# Fitting a minibinder to the mixed surface of a DUF386 protein

A surface that mixes acids, bases and aromatic rings poses an awkward chemical problem. A charge that suits one neighbor may repel the next, and covering a nonpolar patch can strip water from polar groups beside it. The site here, on a DUF386 family protein from Eubacteriales, presented such a mixture across its strands and loops.

The target sequence: MIYSKMKYIETYRGIHPNLDKAIDFLLETDLKTLSLGRNEVDGDKVFINRFNYQTIPIEEGAFEAHEKYLDIHLLISGKERIAISDMSCMTIKSKDTIKDGIDCEGPIDQLIFMEPGDVLIAFPHDAHMVKLESSGICEVEKVVVKVLWK

The starting 93-residue minibinder: GKRIKEMKAEEGSDGQIIVTAIDDDGKEHTGNLYDEDTYDALKKAIAELAKDSDSNTVTVEFDRPVYKSLVKIIETFLKELGLKLIVEGEVLN

All structures, and all gains, losses and ties described here, came from computation rather than experiment. A script chose the binder mutations, and each design was built on and compared with the baseline, the best design up to that point.

## D35L

Binder D35 lay in a loop and had no lasting contact with the target. Replacing it with leucine gave a far poorer predicted binder, for which no reliable bound structure emerged. The contacts did not explain this, and the starting design remained the baseline.

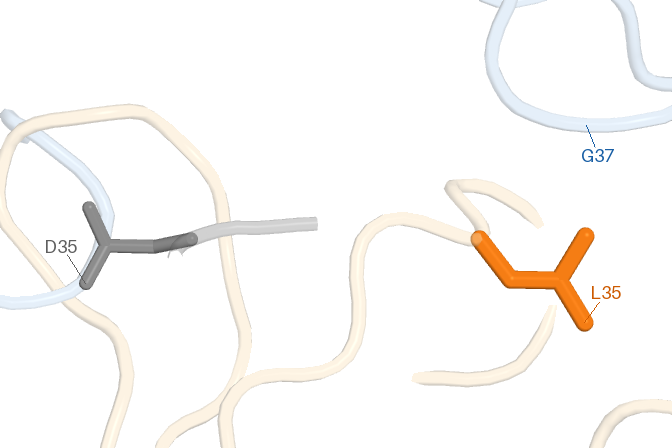
D35L laid onto the earlier design's pose with target G37, showing the old side chain in gray, the new one in orange and the target residue in blue. Here and below, any dashes link polar atoms that lie close in one sampled model; the text goes by what most predictions agree on, which may be fewer bonds.

## E11Q/Q16N/E36S

On the binder's first strand, E11 rested against target F51, while Q16 on the second lay against target K99. E36, in the first helix, made no regular contact.

This design was a better predicted binder and became the baseline. Q11 stayed against F51, the shorter N16 formed a hydrogen bond to target N49, and S36 grazed target D44. The new bond may have helped, as may the removal of negative charge near D44, but the mutations were not tested separately.

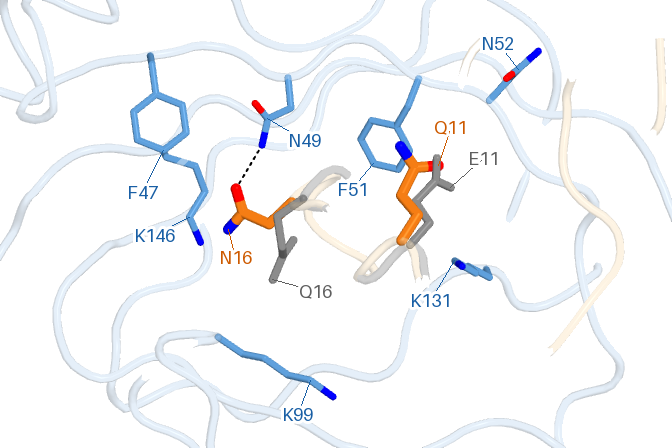
E11Q and Q16N with target F47, N49, F51, N52, K99, K131 and K146.

## D35L on the updated baseline

Binder D35 still had no persistent partner when the leucine mutation was repeated. Again the result was a much poorer predicted binder with no dependable pose. The neighboring S36 had not made leucine acceptable, and the baseline stood.

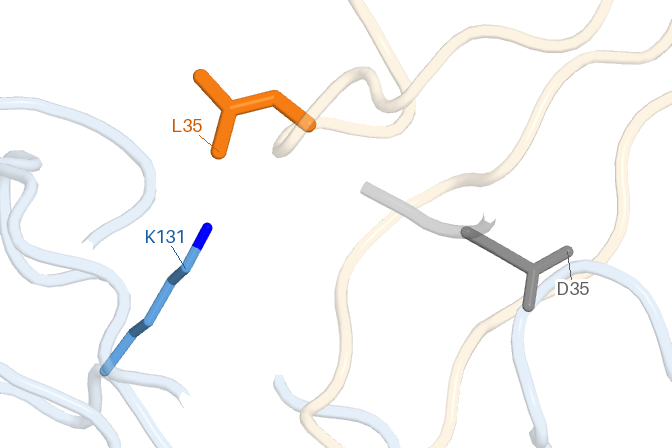
D35L laid onto the earlier design's pose, with target K131.

## E10M/D14K/S69A/L92V

Binder E10, on the first strand, formed a salt bridge with target K99. The loop residue D14 formed one with target K146, touched V144, sat near the like-charged D71 and hydrogen-bonded to N49 through the backbone. Binder S69, in the second helix, brushed target L36 and N52, and binder L92 leaned on target Q54.

Together the mutations made a far poorer predicted binder that could not be placed with confidence, so none was kept. Removing the acids that paired with target lysines was a plausible cause, especially as D14K would set one positive charge against another. No single mutation could be blamed.

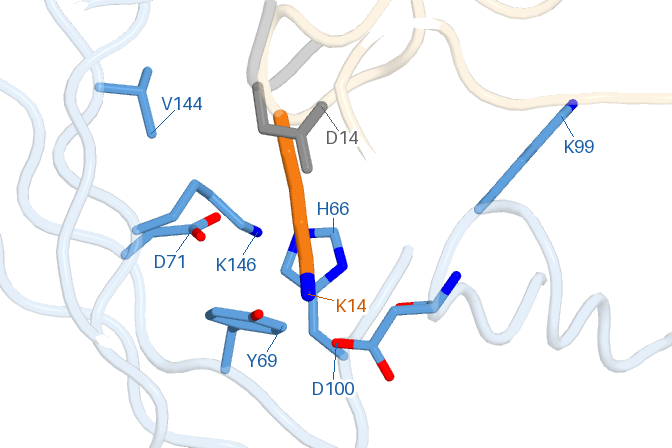
D14K laid onto the earlier design's pose, with target H66, Y69, D71, K99, D100, V144 and K146.

## G12R

With no side chain, G12 on the binder's first strand only skimmed target F51. The arginine design was a better predicted binder and took over as the baseline.

R12 formed salt bridges with target E64 and D103 and lay against K99, despite their shared positive charge. Its long side chain and broad guanidinium group probably engaged an acidic patch that glycine had left unused. Elsewhere, binder Q11 gained a hydrogen bond to the backbone of target N52, binder S13 met target V130, and binder Y67 reached target Q54. Binder N32 lost its hold on target I98.

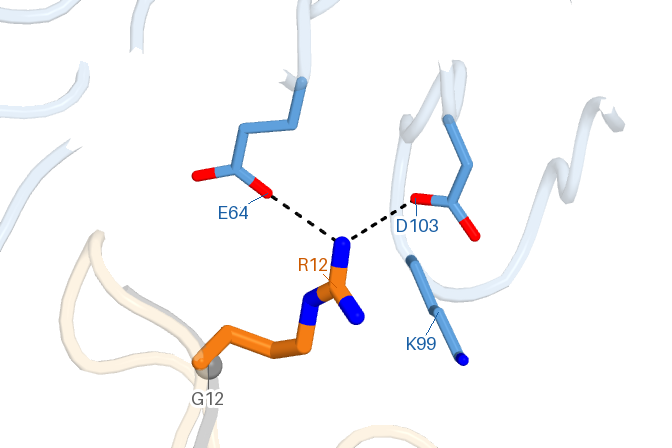
G12R with target E64, K99 and D103.

## T30P

T30, on the binder's third strand, sat against target I98. Proline left the design about level as a predicted binder, and the baseline kept threonine. P30 also touched I98, suggesting that this contact needed a little nonpolar surface more than a hydroxyl group.

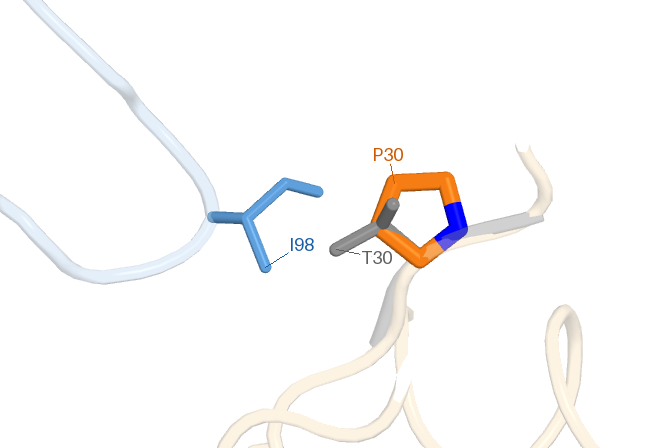
T30P with target I98.

## E10Q/T30V/G31S/Y34R

Binder E10 paired with target K99, while T30 and, more faintly, G31 touched target I98. The binder's loop residue Y34 lay across target G37, R38 and N49, with a backbone hydrogen bond to R38.

A far poorer predicted binder resulted, with no trustworthy complex, and the set was dropped. Y34R traded an aromatic ring for a positive charge beside a target arginine, and E10Q removed a salt-bridging acid. Either could have hurt, as could the side chain added at position 31.

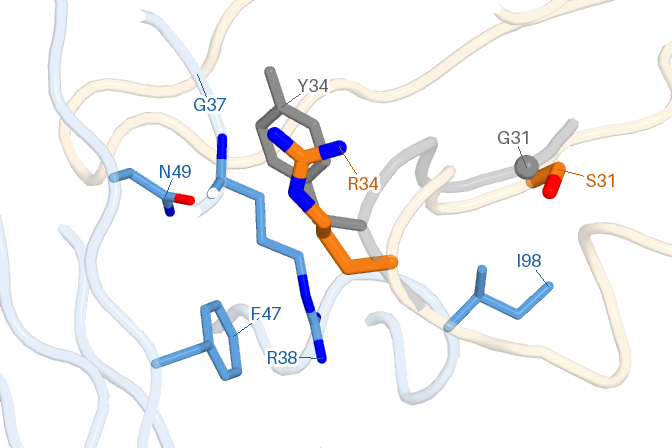
Y34R and G31S with target G37, R38, F47, N49 and I98.

## A47K

A47, in the binder's first helix, had no regular partner on the target. With lysine there, the design was neither a better nor a poorer predicted binder to any clear degree. The new side chain also stayed out of the interface, which likely explained the tie. The baseline was unchanged.

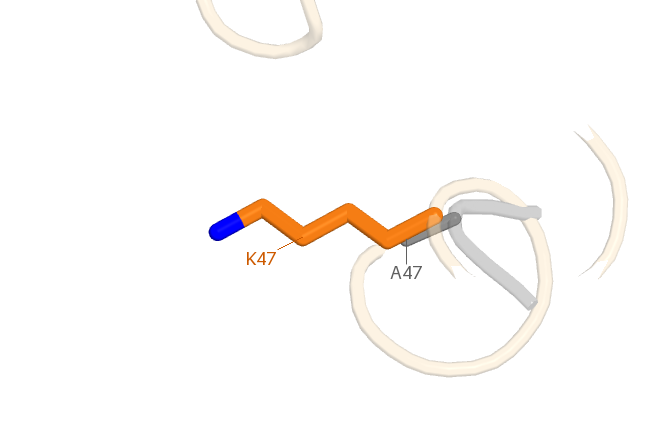
A47K, with no target residue close enough to be drawn.

## Y67L

From a binder loop, Y67 spread over target N52, Y53, Q54 and E139. Changing it to leucine produced a much poorer predicted binder, so tyrosine stayed.

L67 still met N52 and Y53 but no longer reached Q54 or E139. This largely polar patch seemed to suit a long, flat side chain with a polar tip better than a short, branched hydrocarbon.

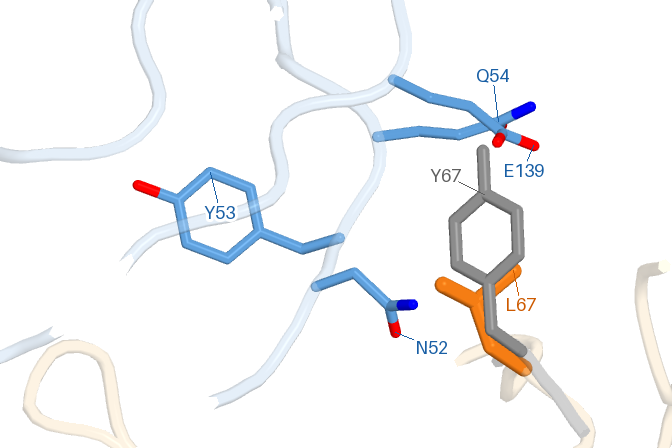
Y67L with target N52, Y53, Q54 and E139.

## D14Q

In this baseline, binder D14 lay against target H66 and K146, forming a salt bridge with the lysine. It remained near target D71 and kept its backbone bond to N49. Glutamine made the design a poorer predicted binder and was not retained.

Q14 preserved the N49 bond and hydrogen-bonded to target H66, K146 and the backbone of K99 and D100. Binder N32 even regained target I98. These additions apparently could not repay the lost charge pairing with K146, a reading that also fitted the earlier design containing D14K.

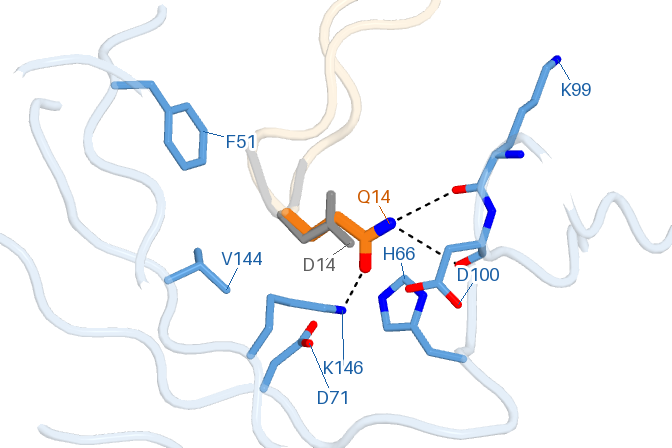
D14Q with target F51, H66, D71, K99, D100, V144 and K146.

## G15N/N16L/Y67F

On the binder's second strand, G15 lightly contacted target N49 and F51, and N16 hydrogen-bonded to N49. Binder Y67 covered target N52, Y53, Q54 and E139.

The combination was a far poorer predicted binder, lacked a credible pose and was set aside. Asparagine may have crowded the space at position 15, leucine had no side-chain group to bond with N49, and phenylalanine lacked tyrosine's hydroxyl. Their separate costs remained unknown.

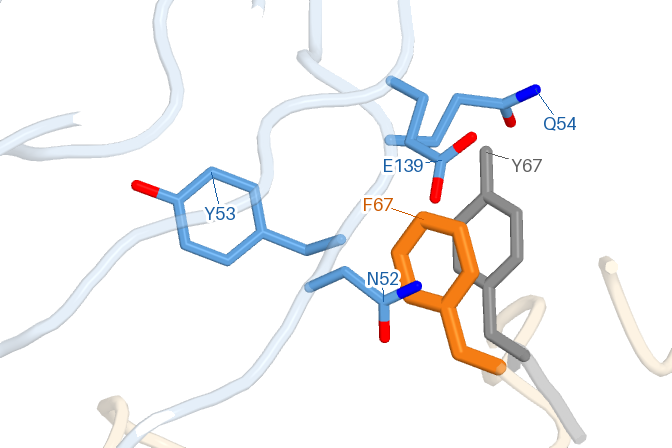
Y67F laid onto the earlier design's pose, with target N52, Y53, Q54 and E139.

## R12K

Binder R12 bridged target E64 and D103 while resting against K99. Lysine gave a poorer predicted binder, leaving arginine in the baseline.

K12 lost the salt bridges yet stayed near the positive K99. Charge alone was evidently not enough, probably because spanning the acids required arginine's reach and wider array of hydrogen-bond donors.

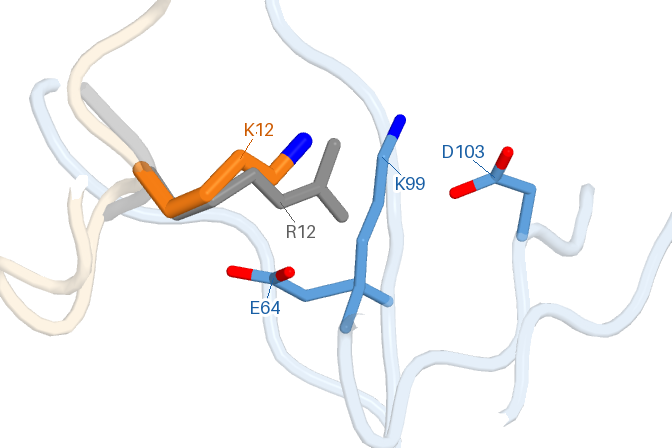
R12K with target E64, K99 and D103.

## K27E/D35L/A50S/S69N

Binder K27 on the third strand, D35 in its loop and A50 in the first helix all lacked stable target contacts. Binder S69 hydrogen-bonded to target N52. This set yielded a better predicted binder and became the new baseline.

L35 now nestled against target D44, F47 and Y69, and the adjacent binder S36 hydrogen-bonded to D44 through both backbone and side chain. Binder N69 kept the N52 bond and added contact with target L36. E27 and S50 stayed clear of the target.

Leucine against aromatic rings made chemical sense, but D35L alone had twice given a far poorer predicted binder. R12, acquired since then, or the accompanying mutations may have allowed it to settle. The gain could only be assigned to the whole set.

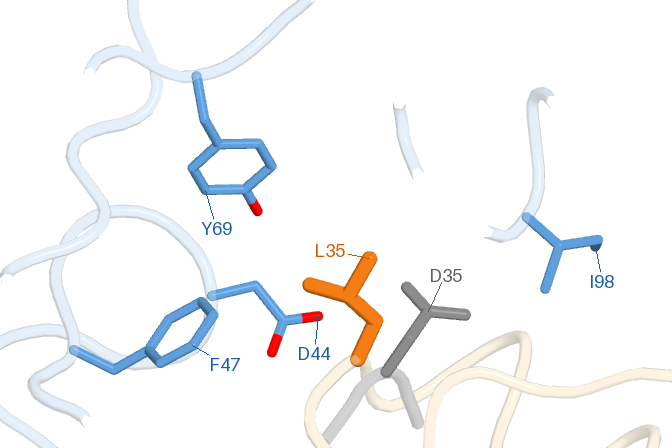
D35L with target D44, F47, Y69 and I98.

## N16H

Binder N16 still offered its amide to target N49. Histidine turned the design into a far poorer predicted binder with no convincing bound arrangement, and it was discarded.

The bulkier, rigid ring may have been unable to reproduce that hydrogen bond. Glutamine had been tolerated here but touched target K99 instead, and leucine had appeared in another design without a reliable pose, so the N49 bond seemed to call for a short amide.

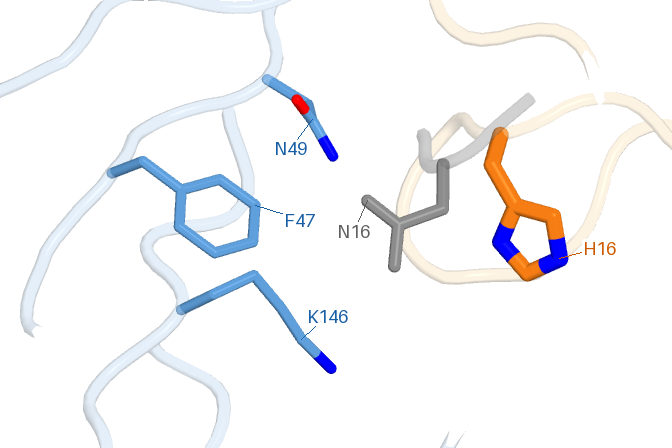
N16H with target F47, N49 and K146.

## T30P/D37E/A47K

Binder T30 touched target I98, while D37 and A47 in the first helix had no consistent partners. This design was a much poorer predicted binder, could not be positioned reliably and did not replace the baseline.

T30P and A47K had each been neutral on an earlier baseline, which cast suspicion on D37E. It was never tried alone, however, and the mutations may have interacted. The contacts offered no explanation.

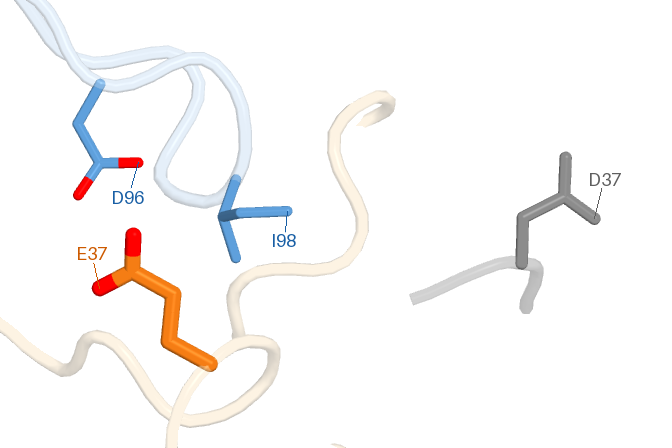
D37E laid onto the earlier design's pose, with target D96 and I98.

## The final design

The best design carried E11Q/G12R/Q16N/K27E/D35L/E36S/A50S/S69N. It was a far better predicted binder than the start, with a confidently modelled interface.

Its sequence: GKRIKEMKAEQRSDGNIIVTAIDDDGEEHTGNLYLSDTYDALKKAIAELSKDSDSNTVTVEFDRPVYKNLVKIIETFLKELGLKLIVEGEVLN

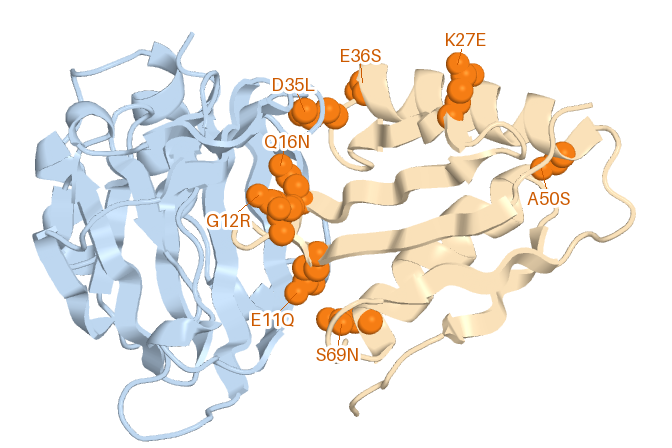
The whole final complex, with the target in pale blue, the binder in pale orange and side chains that differ from the start as orange spheres.

## What this target wants from a binder

Single mutations gave the clearest guidance. The predictions favored arginine at binder position 12 for target E64 and D103, aspartate at 14 for target K146, asparagine at 16 for target N49, and tyrosine at 67 across target N52, Y53, Q54 and E139.

Less direct evidence supported an acid at binder position 10 for target K99, Q11 against target F51, and an aromatic ring at 34 beside target R38. Binder L35 against target F47 and Y69, S36 at target D44 and N69 at target N52 were favored only in combination. Positions 30 and 47 each tolerated a lone mutation.

The predictions argued against shortening Y67 to leucine, putting a ring at 16, treating lysine as a substitute for R12, or trading the charge of D14 for extra hydrogen bonds. They also cautioned against assuming that a mutation would behave the same way once the rest of the binder had changed.